Side-chain swaps in a nanobody against a bacterial target

The target is a bacterial gamma-butyrobetaine hydroxylase-like N-terminal domain-containing protein.

Target sequence: MPTPTELNLHRQTRVLEIAFDDGSHFNLPCELLRVYSPSAEVQGHGPGERVLQVGKEDVNIERIEPVGHYAVCLHFDDEHNTGIYSWDYLYRLGTNQEAMWQEYLAELEKAGHKRRAMDS

Starting nanobody, numbered sequentially along the chain: QLQLVESGGGLVQAGGSLRLSCTASGFRGVVGWFRQGPGKEREFVASIHWKNGIKYYADSVKGRFTISRDNAKNTLYLQMNSLKSEDTAVYYCATSDLNGLLAESESDYDYWGKGTRVTVSS

Predicted structure:
Amino acid sequence: MPTPTELNLHRQTRVLEIAFDDGSHFNLPCELLRVYSPSAEVQGHGPGERVLQVGKEDVNIERIEPVGHYAVCLHFDDEHNTGIYSWDYLYRLGTNQEAMWQEYLAELEKAGHKRRAMDS
Amino acid sequence: QLQLVESGGGLVQAGGSLRLSCTASGFRGVVGWFRQGPGKEREFVASIHWKNGIKYYADSVKGRFTISRDNAKNTLYLQMNSLKSEDTAVYYCATSDLNGLLAESESDYDYWGKGTRVTVSS
Repeated sequence: MPTPTELNLHRQTRVLEIAFDDGSHFNLPCELLRVYSPSAEVQGHGPGERVLQVGKEDVNIERIEPVGHYAVCLHFDDEHNTGIYSWDYLYRLGTNQEAMWQEYLAELEKAGHKRRAMDS
Repeated sequence: QLQLVESGGGLVQAGGSLRLSCTASGFRGVVGWFRQGPGKEREFVASIHWKNGIKYYADSVKGRFTISRDNAKNTLYLQMNSLKSEDTAVYYCATSDLNGLLAESESDYDYWGKGTRVTVSS
């Protein structure tokens, strides 16, 4: 089971860079991490209850706290801090990020929402 | 009070390498390196979480510097490769009991060493 060896937060581009001990290396947008937060607020209380997150284009991570030996809690600057991201979940996000991102974009379109342009 | 003692500083040619060490009676939280160049403010270099070993680097040193630790010896290391003149600074070891990652501000750290001087000549 891969475990992380390095984290780097790129605050200007809002990307969390993470390296794992199997040599895998991912760049995870803060928006992706936020809209797929494993917290109950986002995932709901049962299957199929995930709450579509909108307006999170500009979120950044303020703090990262270890949780036990298996996870981190990501503290976002929109005050969301209830998601516990296991190493397995972060790895899954990394390996599936393009597919998950396209699924999120499709969900937004179906719901009639558009993403805002990023300040740059 | 926790006492941090840096060592390994010196004079080195550009492109060369140095390894810094920092010892203490014990580290429990985040441990890191800062540096202060001539006429500049002290800036973050790298950190490592003592327990889980997860590392974090400033962009200016990533790929050139490696932070590491030896838990048994209570020793923090900074391997500095491909040194440049802008790496000339007094290097400080710092630590905190805070359980955060990405601790890059001076205010995140409670205990500081006296520093070790690194001079990179062209």

All structures and outcomes here are computed predictions, not measurements, and real binding may differ.

The first variant carries the binder swap G100->R, and the predicted effect is strongly positive. Glycine only grazes target I64, whereas arginine lies against target R63. Binder N99 gains a hydrogen bond to the backbone of target P66, while binder K62 loses its salt bridge to target E6. Added contact or a less flexible loop may outweigh the pairing of like charges. This variant becomes the incumbent, the design on which further swaps are made.

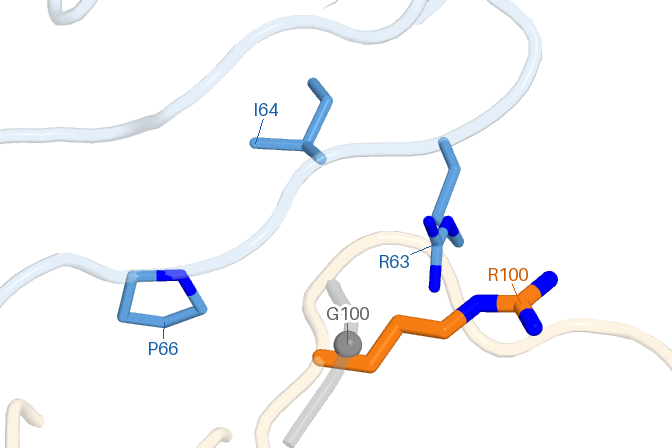
G100->R, with the old residue in gray, the new one in orange and target R63, I64 and P66 in blue. In every panel, a dashed line is a polar contact in that particular model; the text follows the consensus of the predictions, so the two can differ.

R100->I/L101->M is a poorer predicted binder than the incumbent. Isoleucine still meets target R63. Methionine keeps leucine's backbone hydrogen bond to target I64 and its contacts with I64 and P66, and also reaches L7. These contacts do not explain the decline.

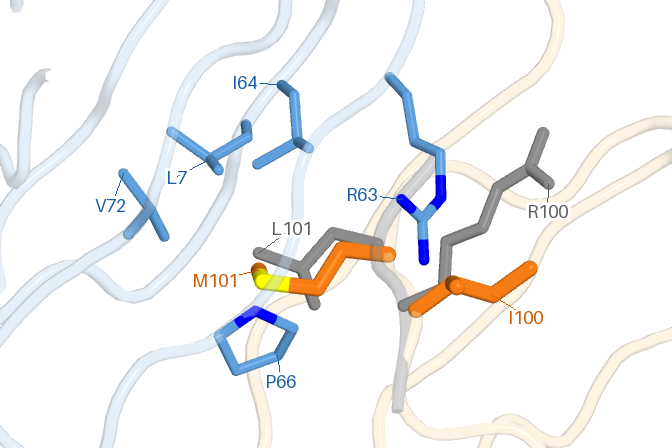
R100->I/L101->M with target L7, R63, I64, P66 and V72.

Y56->L has a negative predicted effect. Leucine rests against target N8 as tyrosine does, but N8 loses its hydrogen bond to the backbone of binder Y57 and its contact with binder K62, which regains the salt bridge to target E6. The aromatic ring may help seat this stretch of the binder.

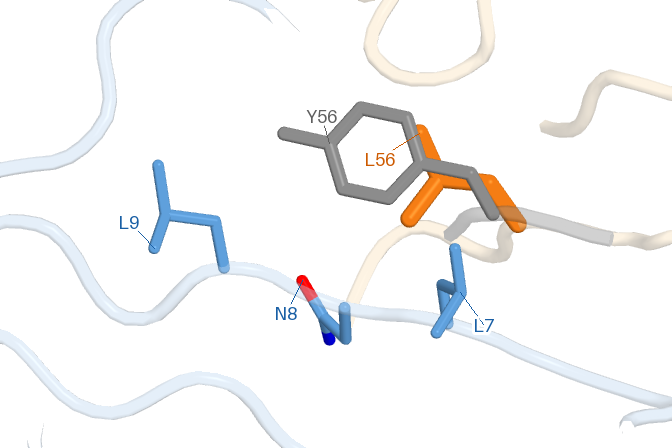
Y56->L beside target L7, N8 and L9.

By the model, G53->S/I54->L/Y56->P is far less likely to bind, and it cannot be placed reliably on the target. In the incumbent, G53 brushes target T5, I54 nestles among target P4, E6, L7 and W87, and Y56 meets target N8. Proline could distort the neighboring backbone pairing of binder K55 with target T5 and L7, although no swap is isolated.

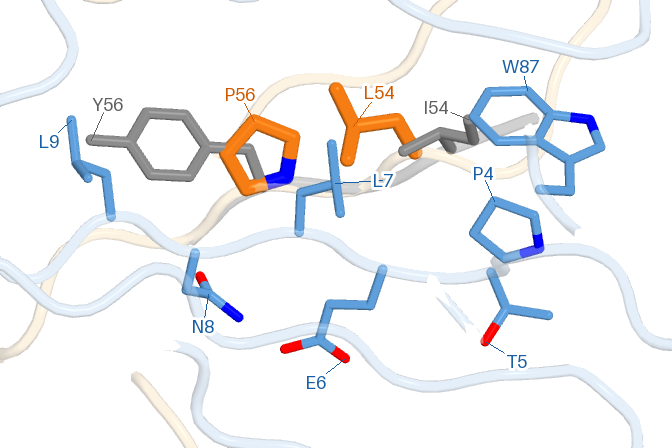
I54->L and Y56->P laid onto the incumbent's pose, with target P4 through L9 and W87.

Y56->P/N99->G/E104->D is a much poorer predicted binder, with no dependable placement. The original residues supply contact with target N8, a hydrogen bond to target P66 and a salt bridge to target R11, respectively. Proline is again a suspect, but glycine also removes the side chain that bonds to P66.

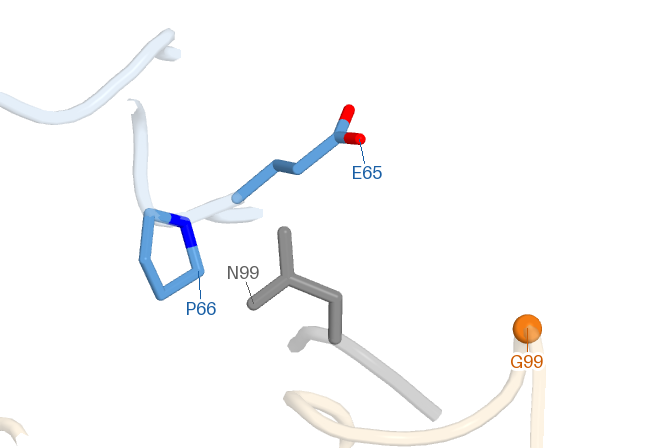
N99->G laid onto the incumbent's pose, near target E65 and P66.

For N99->L/L101->I, the predicted effect is strongly negative, and the binding geometry is uncertain. Leucine cannot reproduce asparagine's side-chain hydrogen bond to target P66. Isoleucine branches close to the main chain and might disturb the backbone bond between binder position 101 and target I64. Either swap could be responsible.

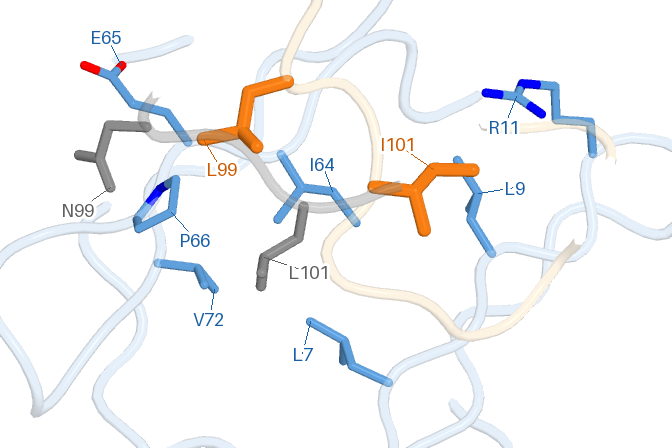
N99->L/L101->I with target residues including L7, I64, E65 and P66.

K55->Y/Y56->I/N99->F makes binding far less likely in the model, which finds no convincing arrangement of the complex. The swaps alter both the binder segment running along target T5, L7 and N8 and the asparagine at target P66, so the loss cannot be assigned to either patch.

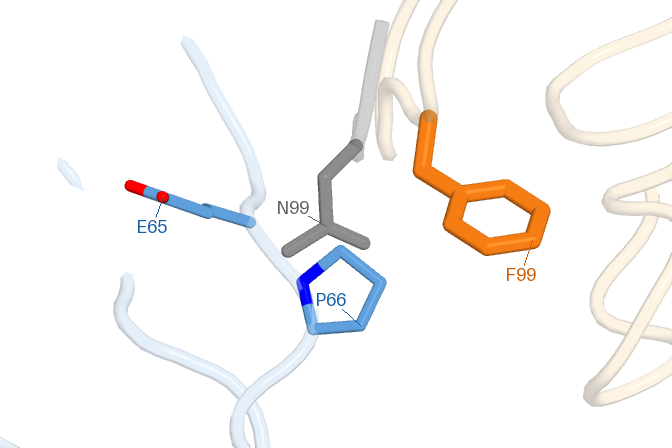
N99->F superimposed on the incumbent's pose, with target E65 and P66.

K51->S/K55->R/E104->D is a better predicted binder and becomes the incumbent. Serine lightly touches target H69, where K51 has no steady partner. Arginine preserves the backbone pairing with target T5 and L7 and adds a hydrogen bond to the T5 backbone, while the shorter aspartate keeps the salt bridge to target R11. Binder K62 trades contact with target N8 for a salt bridge to E6. The added polar contacts may help, but no single swap can take the credit.

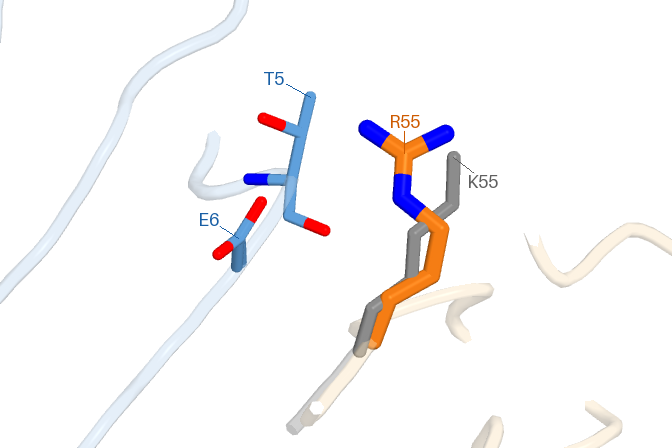
K55->R next to target T5 and E6.

The predicted effect of I54->M is strongly negative. Methionine retains isoleucine's contacts with target P4, E6, L7 and W87 and adds T5, so no lost partner accounts for the result. This largely nonpolar patch may prefer a compact, branched side chain to a long, flexible one.

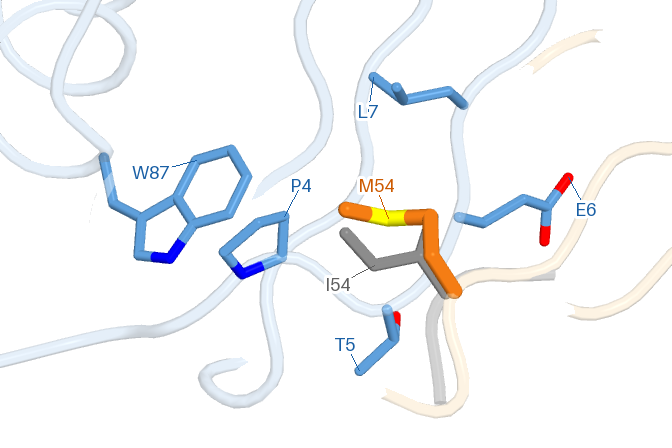
I54->M among target P4, T5, E6, L7 and W87.

I54->K/R55->Y/L101->M is much less likely to bind, by the model, and yields no trustworthy complex. Lysine would bring a charge to target L7 and W87, a plausible penalty. The accompanying swaps affect residues that pair with the target backbone and may also contribute.

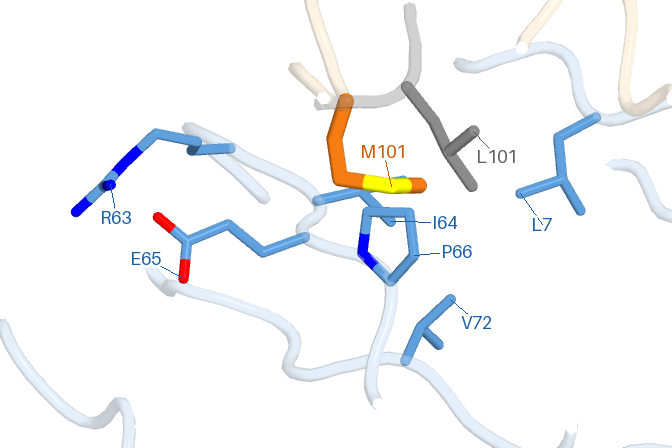
L101->M laid onto the incumbent's pose, with target L7, R63 through P66 and V72.

N99->M/R100->L gives a much poorer predicted binder. Leucine removes the like-charge pairing with target R63 and contacts both R63 and E65. Methionine, however, only skims target E65 and P66, giving up asparagine's hydrogen bond and close fit at P66. Any relief of repulsion appears too small to offset what is lost.

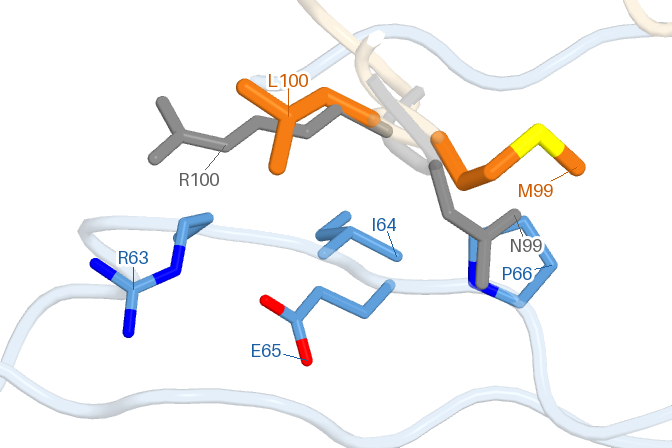
N99->M/R100->L facing target R63, I64, E65 and P66.

With R55->I, the predicted effect is negative. Backbone pairing with target T5 and L7 survives, and isoleucine leans against target E6, but arginine's additional hydrogen bond to T5 disappears. Losing that bond, or a positive charge near the acidic E6, may be the cost.

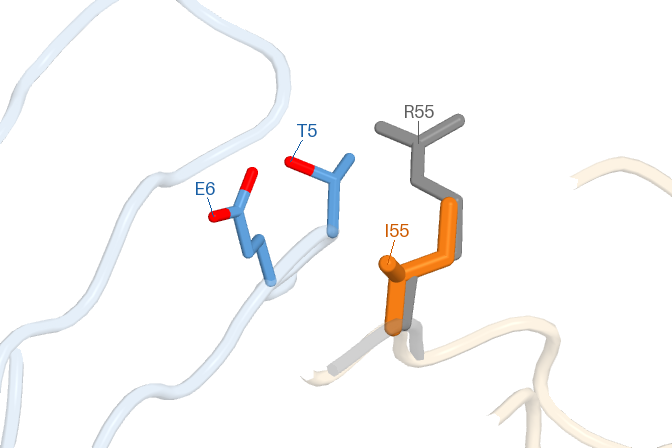
R55->I alongside target T5 and E6.

G29->P/A103->L is more likely to bind, by the model, and both swaps are carried into the new incumbent. Neither position has a steady target contact before or after, and binder N99 loses its hydrogen bond to target P66. The contacts leave the gain unexplained, though an indirect effect on loop shape is possible.

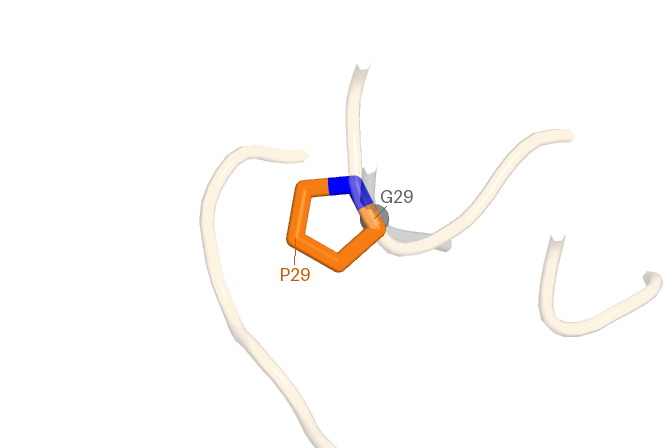
G29->P, with no target residue close enough to be drawn.

G53->Y/Y56->N/R100->Y is a poorer predicted binder. Position 53 still just brushes target T5, while Y100 spreads over target R63, I64 and E65. Binder D108 gains a salt bridge to R63, and binder L101 reaches target L7 and W87. Against this, N56 makes only glancing contact with target L7 and N8, binder H49 and N99 lose their fit against target P66, and binder K62 loses its bridge to target E6. The losses seem to outweigh the gains.

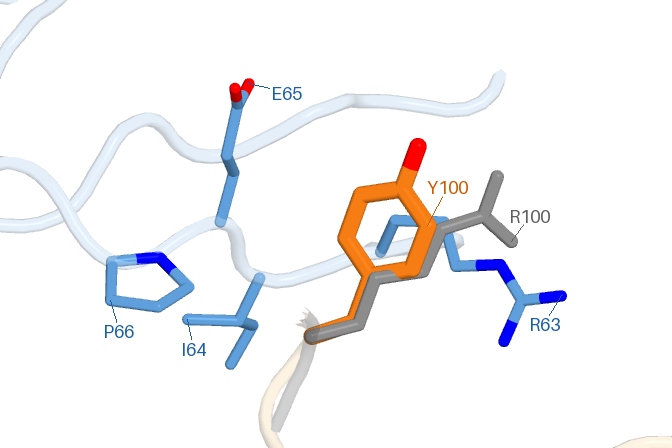
R100->Y with target R63, I64, E65 and P66.

The model rates R55->K/R100->G/L102->V as less likely to bind. Lysine maintains the backbone pairing, but glycine gives up target R63, and binder H49 loses contact with target P66. The shorter valine keeps target L9 and I64 without reaching L7 and N8. The decline fits the earlier benefit of R100, although reduced coverage at 102 may matter too.

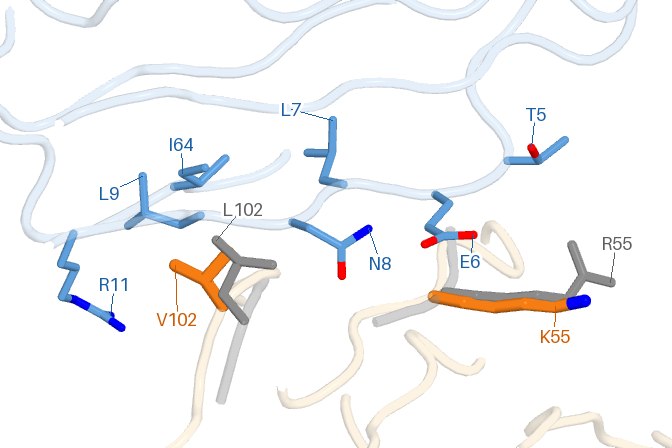
R55->K and L102->V with target T5 through L9, R11 and I64.

N99->I has a large negative predicted effect. Isoleucine still contacts target P66, but binder H49 and L101 no longer do, and binder L102 loses target N8. The incumbent already lacks the N99 hydrogen bond, so a likelier cause is that the branched, nonpolar side chain shifts the surrounding loop.

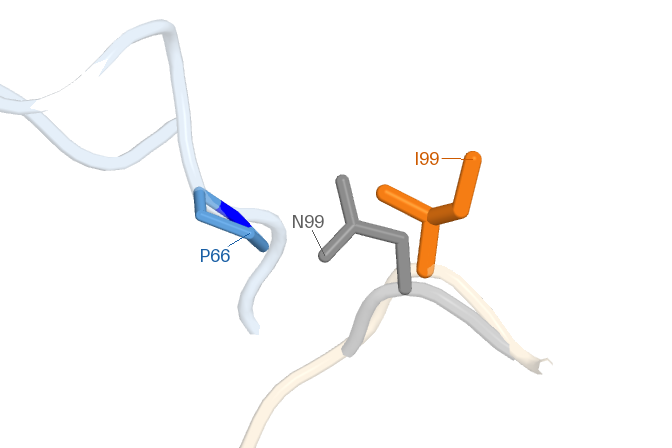
N99->I beside target P66.

I54->K/Y56->I is a far poorer predicted binder, and its position on the target is unresolved. It puts a charge where isoleucine meets target P4, L7 and W87, and removes the ring beside target N8. The result agrees with the single swaps at both positions without separating their contributions.

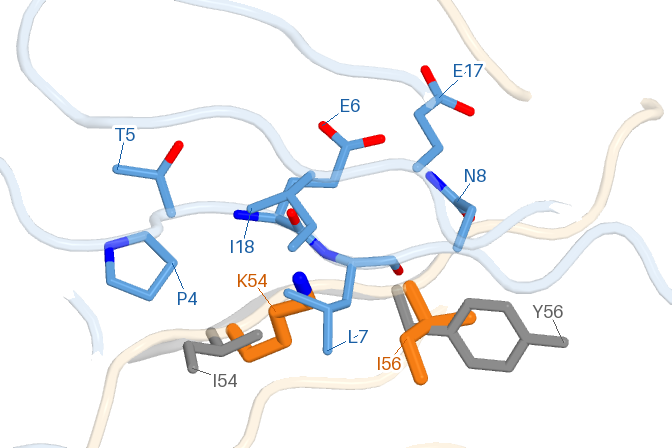
I54->K/Y56->I laid onto the incumbent's pose, with target P4 through N8, E17 and I18.

R55->W makes binding much less likely, by the model. Tryptophan keeps the backbone pairing with target T5 and L7, lies against T5 and E6, and forms a hydrogen bond to E6. These added contacts do not explain the drop, though tryptophan, like isoleucine, removes the positive charge.

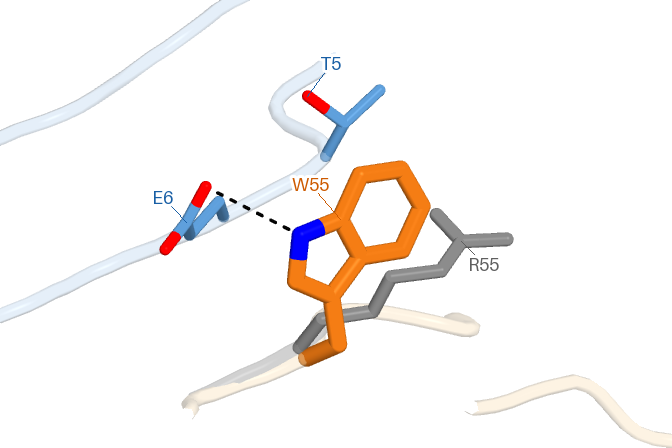
R55->W with target T5 and E6.

The best design overall carries G29->P/K51->S/K55->R/G100->R/A103->L/E104->D. It is a far better predicted binder than the starting nanobody, and its interface is modelled with confidence.

Final sequence: QLQLVESGGGLVQAGGSLRLSCTASGFRPVVGWFRQGPGKEREFVASIHWSNGIRYYADSVKGRFTISRDNAKNTLYLQMNSLKSEDTAVYYCATSDLNRLLLDSESDYDYWGKGTRVTVSS

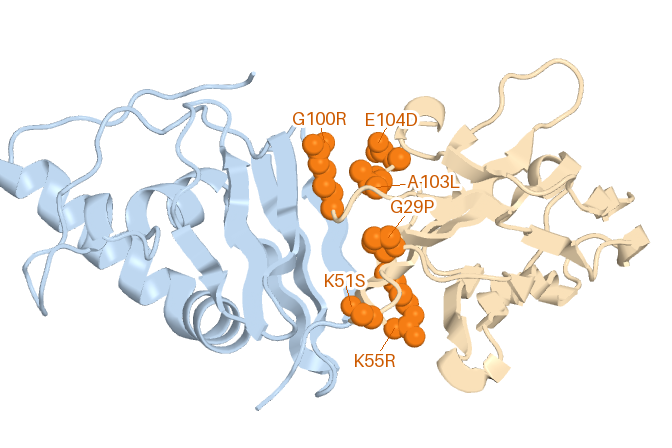
The final complex, with the target in pale blue, the binder in pale orange and side chains that differ from the start as orange spheres.

The predictions favor a binder that pairs its backbone with two target strands, through position 55 at target T5 and L7 and through L101 at target I64. Along the first, they favor branched, nonpolar I54 against target P4, L7 and W87, a positive side chain such as arginine at 55, and aromatic Y56 beside target N8. Binder K62, never swapped, adds salt bridges to target E6 and E17. Along the second, they favor small, polar N99 at target P66 and arginine at 100 against target R63, despite the shared charge. Binder L101 and L102 provide nonpolar cover around target I64, although their replacements, like the gain from P29 and L103, are seen only in combination.

The swaps to avoid, by the model, are methionine or lysine at 54, bulky uncharged residues at 55, loss of the ring at 56 and hydrophobic residues at 99. Extra contacts alone do not make a better predicted binder against this target.